The binder covers a patch of the target, a UpxY family transcription antiterminator from Dysgonomonas, where the end of a helix runs through a short loop into a strand. Hydrophobic side chains lie there among charged ones. Structures and outcomes alike come from computational prediction, and none is measured.

Target: MRIPYNREMLFKNHLDTIDIENFIPMHYKYVEKKGQKIKVLVPVVNNLVFVKTSRAVLNKVKTEVELRFPVRYMMDRVRNEPMVVPENQMNNFLSVAKTYDDQLIYLDSSEVLLRRGDKVRITQGPLAGVVGEFLRIRGDRRVVVSVDGLMSVATAYISPYQLERLEEPRMYEQTILCETEV

Starting minibinder, 68 residues: NQASAGAGGKNNPNRSPWPASEDELKSARRIIRRIKRLLKAASKSDKALRRMYREGIRLWKQFIADDQ

Predicted structure:
């Protein structure tokens, strides 16, 4: 087993020691060596850790480790504040990402913003209850779950029969906008 | 507001998409100086502590270098 030489693993190890909930998105890479396939789990995005705690606690932790390695907040450039992930987005994302399924596909936010699928809920299996968009990604129909402005994860293939459609509430908004152009 | 912008500091396609601010770079340099003082003051027999300080300096210097 090869341990990645990345600062995020140092920080994750510290957070785990002090019982602060955290997550690093990981995916498998297959490396072929002399006809053998070696399966290695590596971070999807270098130097990225999701941390579930208060800002006050996180500020203290950042100070505690600063003599050992750098830790930076990811900044919301528009708000000029640390980026905070809405809890519903984070819960949906984690439900998919924590499976570590080797068929997951991670997408950056630009790849998904240009695409729309039906809003759906998964009704069966270990991902039951997850809400996302039903899209074709790399040849297979999948449910895509997003952290806005950052990244998305697409499930493995999901049959339409394992989904229920959720989209009903937006009709009024579309109709109104078409008639009052200034 | 009038800006007569120079042409220095051009595009570098190898730059990180999350560059450090000037304040972050200043803070990093202060932290490196602090670790260097702690390393100089540390007992030479405490090899684990000294190794930790050297690694900290290396990682903070790498942070500054990655801003290129």
């Amino acid at each position: 087993m090869r341990i990645p030489y990345n600062r995020e693993m140092l920080f994750k190890n510290h957070l785990d020691t002090i019982d602060i909930e955290n997550f690093i998105p990981m995916h498998y890479k297959y490396v072929e060596k002399k006809g053998q396939k070696i399966k290695v789990l590596v971070p999807v995005v270098n130097n990225l850790v999701f941390v579930k705690t208060s800002r006050a606690v996180l500020n203290k932790v950042k100070t505690e480790v600063e003599l050992r390695f750098p830790v930076r907040y990811m900044m919301d450039r528009v708000r000029n504040e640390p980026m905070v992930v809405p809890e519903n987005q984070m819960n949906n994302f984690l439900s998919v990402a924590k499976t570590y399924d080797d068929q997951l596909i991670y997408l950056d936010s630009s790849e998904v913003l240009l695409r729309r699928g039906d809003k759906v809920r998964i009704t069966q299996g270990p991902l039951a209850g997850v809400v996302g968009e039903f899209l074709r990604i790399r040849g297979d129909r999948r449910v895509v779950v997003s952290v806005d402005g950052l990244m998305s994860v697409a499930t493995a293939y999901i049959s339409p029969y394992q989904l229920e459609r959720l989209e009903e509430p937006r009709m009024y908004e579309q109709t109104i906008l078409c008639e009052t152009e200034v | 507001n009038q800006a007569s912008a120079g042409a220095g500091g051009k595009n570098n396609p190898n730059r990180s998409p999350w560059p450090a601010s000037e304040d972050e770079l200043k803070s990093a340099r202060r932290i490196i100086r602090r670790i260097k003082r702690l390393l100089k003051a540390a007992s030479k027999s405490d090899k684990a502590l000294r190794r930790m300080y050297r690694e900290g300096i290396r990682l903070w210097k790498q942070f500054i270098a990655d801003d290129q």

The binder's first helix sets R34, I35 and L38 against target L67, with salt bridges from R34 to target E66 and from E24 to target R72. Its second helix lays M52, L59, W60 and F63 along the target from E66 to R72. Each variant is compared with the reference, the best design so far.

With I31→L, I35→P, F63→Y and D66→S in place, predicted binding falls sharply. Originally I35 rests on target L67, F63 covers target P70 and R72, and D66 pairs with target R7. The variant cannot be placed reliably. Proline may break the first helix, though four simultaneous edits obscure the cause.

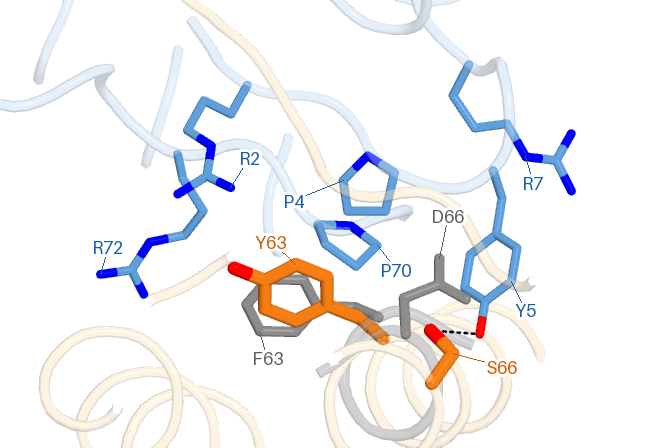
F63→Y and D66→S near target R7, P70 and R72, with old side chains gray, new ones orange and target residues blue. Here and below, any dashes link polar atoms that lie close in one sampled model; the discussion ignores those that don't recur across predictions.

According to the prediction, the E24→D, G56→L variant binds far worse than the reference, and its position is uncertain. Aspartate shortens the reach toward target R72. Binder G56 only grazes target L67 and R68, but a glycine facing the target may mark a spot with no room for leucine.

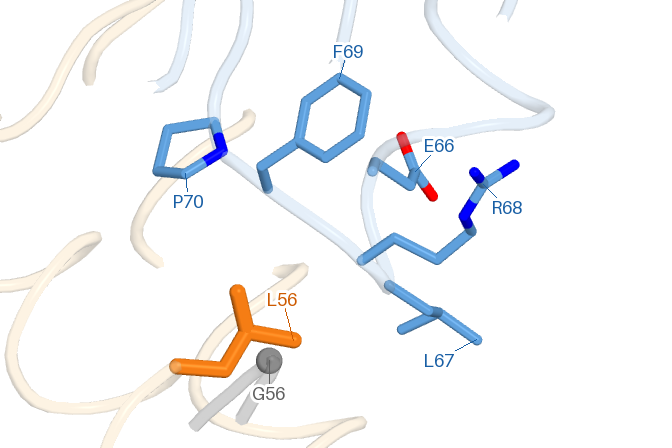
G56→L beside target E66 through P70.

Applying A20→V, E55→T, G56→K and R58→A yields a much looser predicted binder, with no dependable pose. None of the replaced residues makes a substantial contact, so I suspect an added obstacle, perhaps lysine's bulk and positive charge beside target R68.

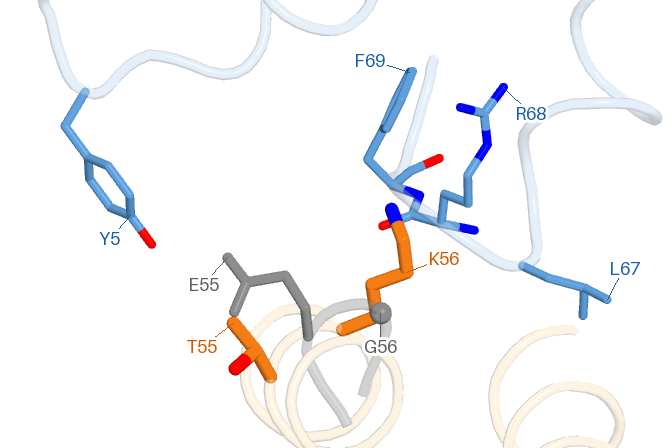
G56→K and E55→T, overlaid on the reference pose, near target L67, R68 and F69.

With L38→A, E55→L, W60→K and F63→Y, computed binding drops steeply and the placement becomes unreliable. Binder W60 normally lies against target E66, F69 and P70 and hydrogen-bonds to the E66 backbone. Lysine probably cannot replace that broad ring, and alanine at 38 offers target L67 less surface.

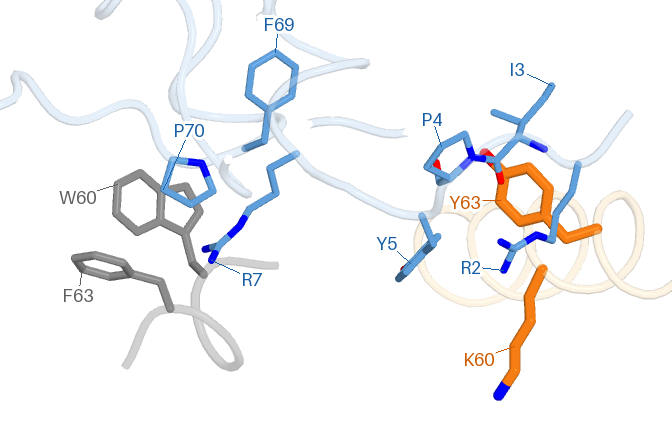
W60→K and F63→Y, overlaid on the reference pose, near target R7, F69 and P70.

The E24→M, G56→Y variant is predicted to bind far worse than the reference and finds no settled position. Methionine cannot form the salt bridge to target R72, and tyrosine again puts bulk at 56. Either could be responsible.

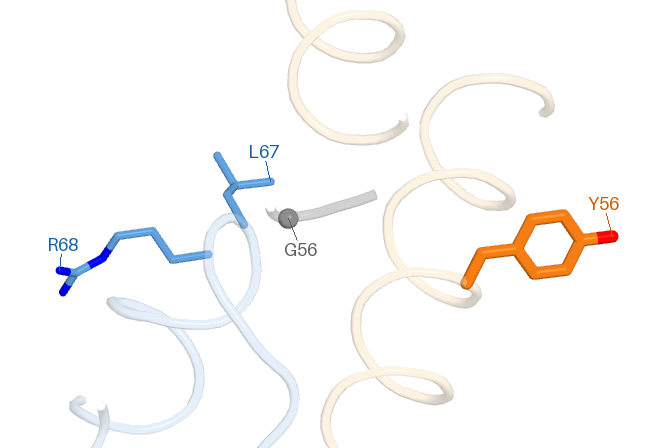
G56→Y, overlaid on the reference pose, near target L67 and R68.

Together, R34→E, I35→H, L59→V and F63→W give a far looser modelled binder. There is no trustworthy pose to inspect, but the charge reversal would set an acid against target E66, while the other edits reshape the contacts with target L67, F69 and P70.

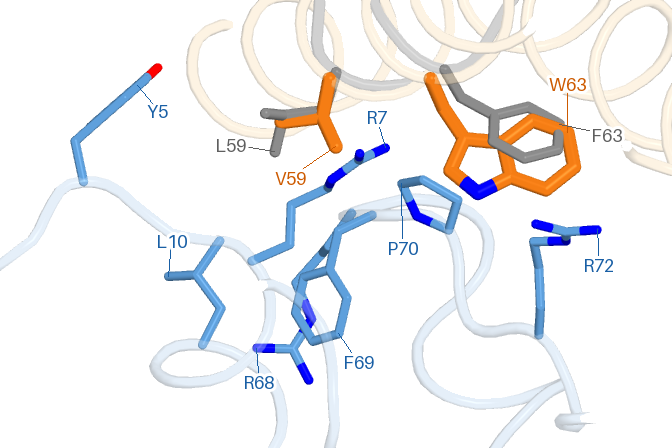
F63→W and L59→V, overlaid on the reference pose, near target F69, P70 and R72.

With A20→L, E24→V, I35→V and E55→A in place, expected binding falls a long way, leaving the pose undefined. Valine at 24 removes the charge that pairs with target R72, and valine at 35 has less reach toward target L67. Both are plausible costs.

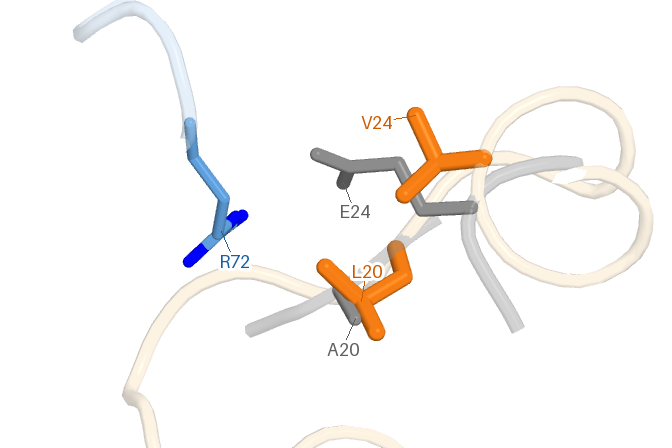
E24→V and A20→L, overlaid on the reference pose, near target R72.

By prediction, the R34→H, L38→A, L59→I, F63→M variant binds much worse than the reference and has no convincing placement. All four original side chains touch the target, so the salt bridge to E66 and the packing around target L67, F69 and P70 may weaken together.

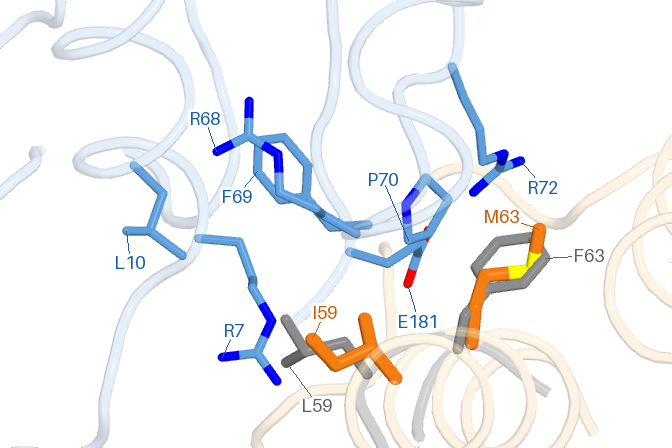
L59→I and F63→M near target F69, P70 and R72.

Introducing E22→V and E24→D yields a binder predicted to be about equivalent to the reference, which remains the starting design. Position 22 makes no lasting contact either way. The pose shifts, D24 keeps the bridge to target R72, and binder L59 reaches target P70. Since aspartate is tolerated here, G56→L looks the likelier problem in their earlier pairing.

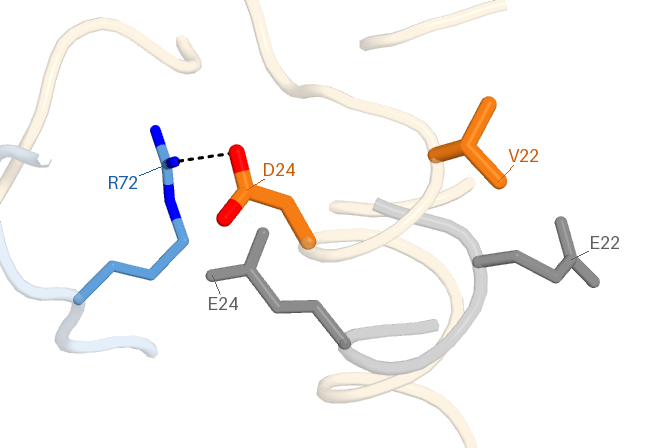
E24→D and E22→V with target R72.

With E24→F and M52→L, predicted binding drops heavily and no clear pose emerges. Phenylalanine gives up the salt bridge to target R72, and branched leucine may fit target R68 less well than flexible methionine does.

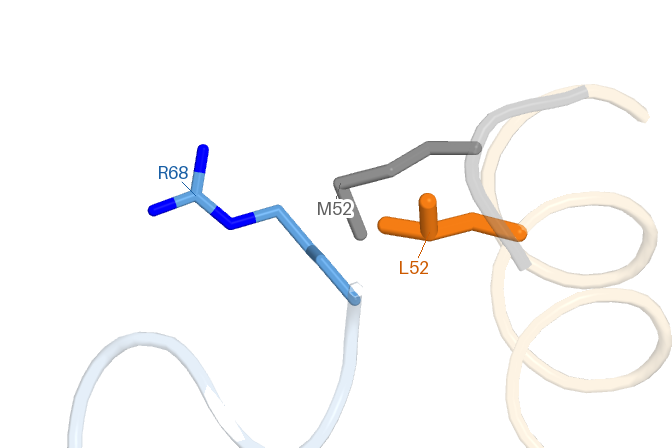
M52→L beside target R68.

According to the prediction, the A3→W, E24→D variant binds better than the reference. Binder A3 has no consistent contact, whereas W3 nestles among target E21, N22, F23, F50, V51, K52, M90 and L94 and makes a backbone hydrogen bond with V85. The pose shifts, with D24 still bridging to target R72. The large ring plausibly anchors the binder's N-terminal strand in a partly hydrophobic pocket, although it is not tested alone. Both edits enter the new reference.

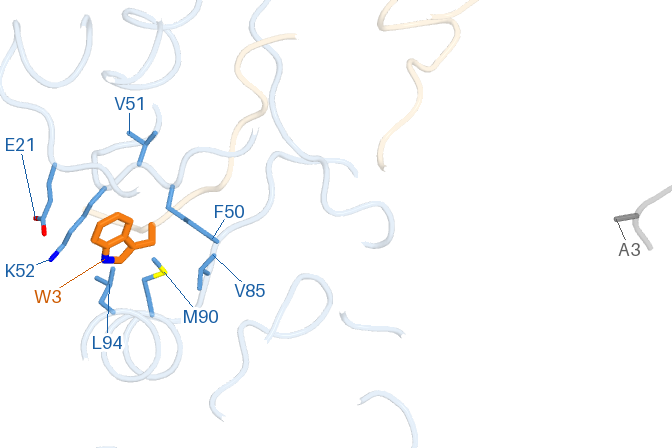
A3→W near target F50, V85, M90 and L94, with the old binder overlaid on the new pose.

Applying G9→N and E55→D yields a looser predicted binder. N9 keeps the backbone hydrogen bond to target N47 and adds contact with target P70, while position 55 still just brushes target R68. These contacts do not explain the loss.

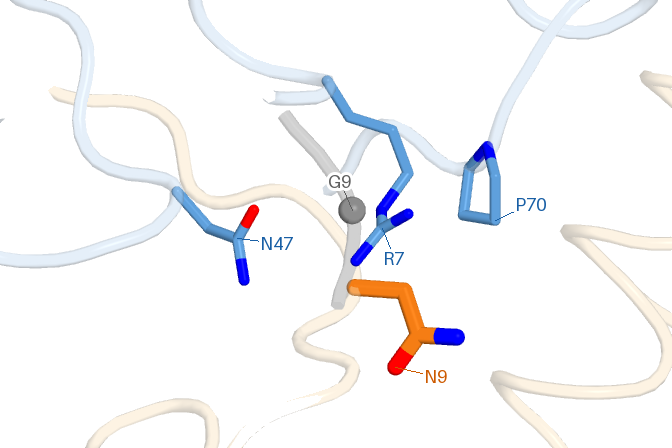
G9→N near target R7, N47 and P70.

With N1→S, A5→F, A7→L and G8→A in place, computed binding rises. Binder A5 touches target F50 and M74, and F5 extends that to L48, M83, V85 and L150. L7 adds packing against target N47, L48 and R72, and A8 against target R7 and F11, while S1 largely lets go of target K52. The strand keeps its backbone hydrogen bonds, so the likely gain is extra buried hydrophobic surface. All four edits carry forward, their separate shares unknown.

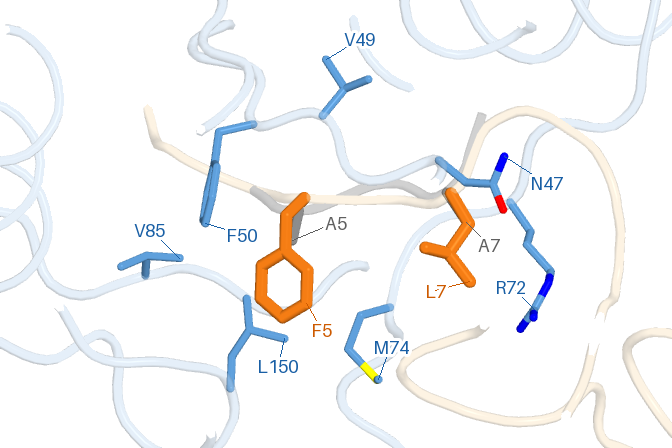
A5→F and A7→L among target N47, F50, R72, M74, V85 and L150.

The G6→D, L7→F variant is predicted to bind worse than this reference. Binder G6 and L7 pair through their backbones with target V49 and R72, but neither replacement holds a contact, and the pose moves. Binder A8 also leaves target R7 and F11. This stretch may lack room for the added charge or bulk.

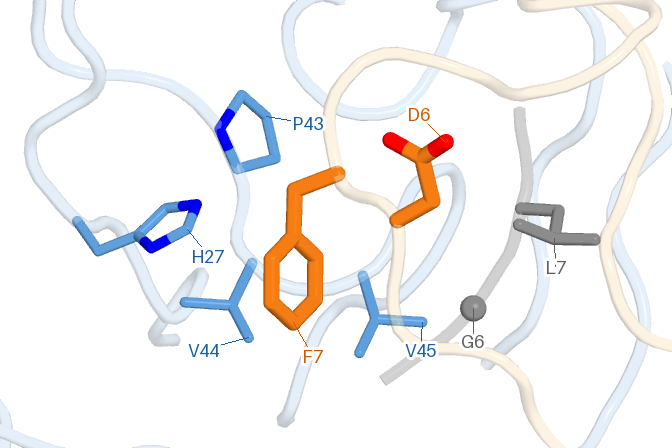
L7→F and G6→D with target H27, P43, V44 and V45, the old binder overlaid on the new pose.

Combining Q2→H, F5→H, K10→R and L59→M gives a looser modelled binder. H2 preserves the glutamine's contacts, and R10 gains a backbone hydrogen bond to target N47. However, H5 loses target M83 and V85, and M59 loses target R7. A smaller, polar ring may suit the hydrophobic patch around position 5 poorly.

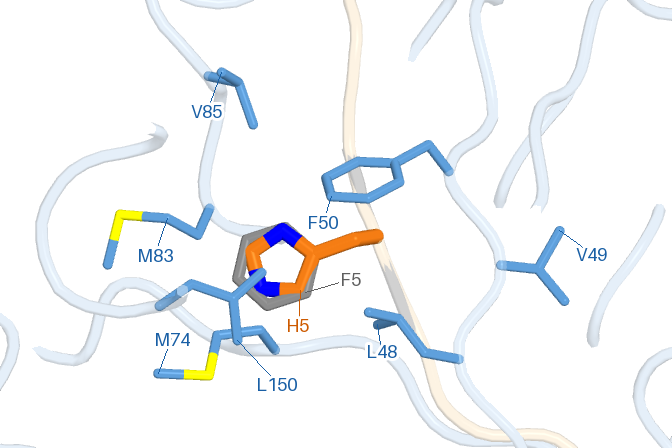
F5→H among target L48, F50, M74, M83, V85 and L150.

With Q2→Y and A20→W, expected binding falls sharply. Q2 pairs with the backbone of target T53 and leans on target V84, whereas Y2 only skims the surface. Binder S4 and F5 also lose their hydrogen bonds to target M83 and M74. W20 gains contact with target R72, apparently too little to offset a loosened strand.

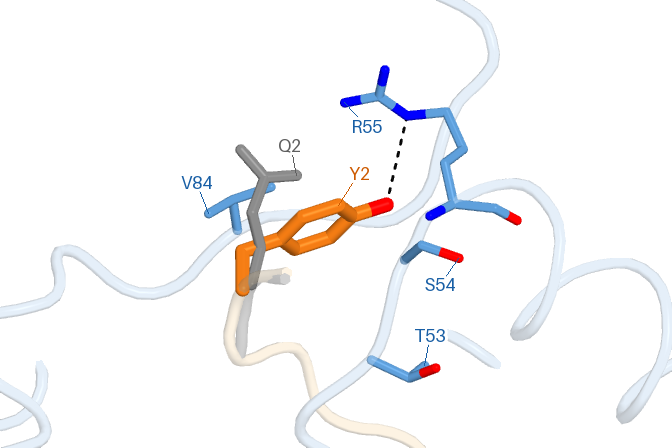
Q2→Y near target T53, S54, R55 and V84.

By prediction, the I31→R, R34→Q variant binds worse than the reference. The salt bridge to target E66 moves from position 34 to 31, and Q34 is left grazing target L67. Binder F5, L7 and W18 each lose some packing too, which suggests that the two bridge geometries are not interchangeable.

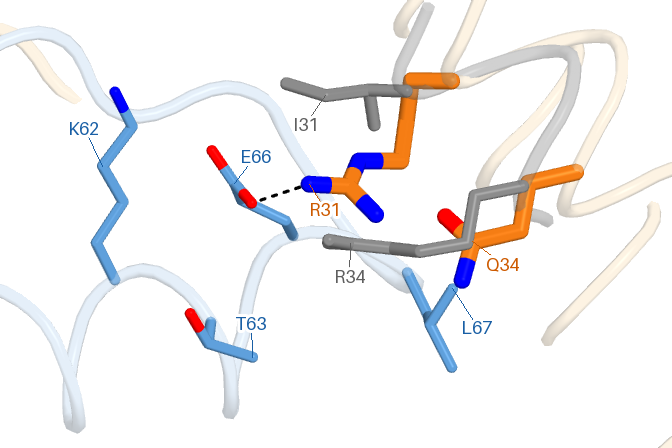
I31→R and R34→Q near target K62, T63, E66 and L67.

Introducing S4→Y and W18→F yields a tighter predicted binder. Y4 keeps the backbone pairing with target V51 and trades serine's hydrogen bond to target M83 for packing against L58, P82 and V84. F18 retains the tryptophan's contacts and adds target V45, while binder F5 gains target V147. Broader hydrophobic contact may explain the pair's advantage, and both edits are kept.

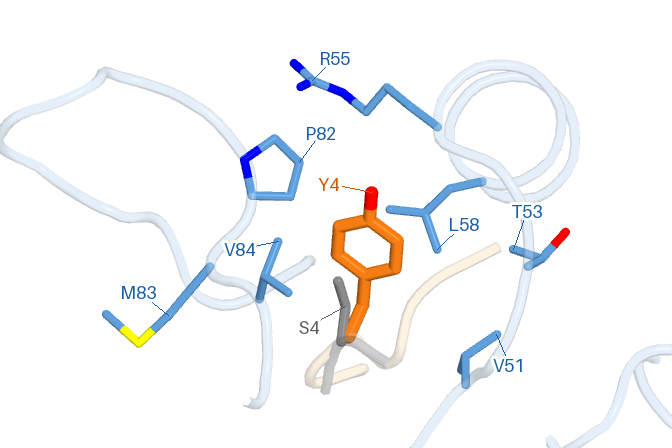
S4→Y near target V51, L58, P82, M83 and V84.

That variant is the best overall, predicted to bind far better than the start. It carries N1→S, A3→W, S4→Y, A5→F, A7→L, G8→A, W18→F and E24→D.

Final design: SQWYFGLAGKNNPNRSPFPASEDDLKSARRIIRRIKRLLKAASKSDKALRRMYREGIRLWKQFIADDQ

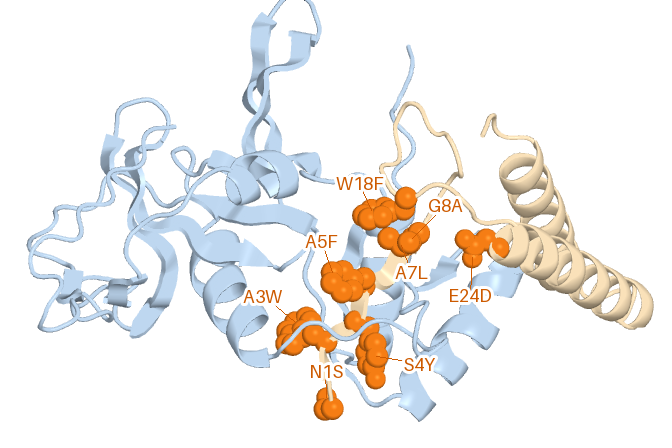
The final complex, with the target pale blue, the binder pale orange and side chains that differ from the start as orange spheres.

The predictions favor a binder whose residues 2 to 8 pair with the target's backbone while filling the hydrophobic surfaces alongside. That means aromatics at 3, 4 and 5, facing target M90 and L94, L58 and P82, and F50 and M74 respectively. Leucine at 7, alanine at 8 and phenylalanine at 18 extend the cover. On the helices, they favor an acid at 24 for target R72, arginine at 34 for target E66, and hydrophobic I35, L38, M52, L59, W60 and F63 over target L67 to P70.

The cautions are less certain, because every edit comes with others. The predictions disfavor variants that enlarge the binder's glycines at 6, 9 or 56, remove the charge at 24 or 34, put tyrosine at 2 or histidine at 5, or rework several helical contacts at once. Added bulk appears to pay where it meets hydrophobic target surface and leaves the strand's backbone pairing intact.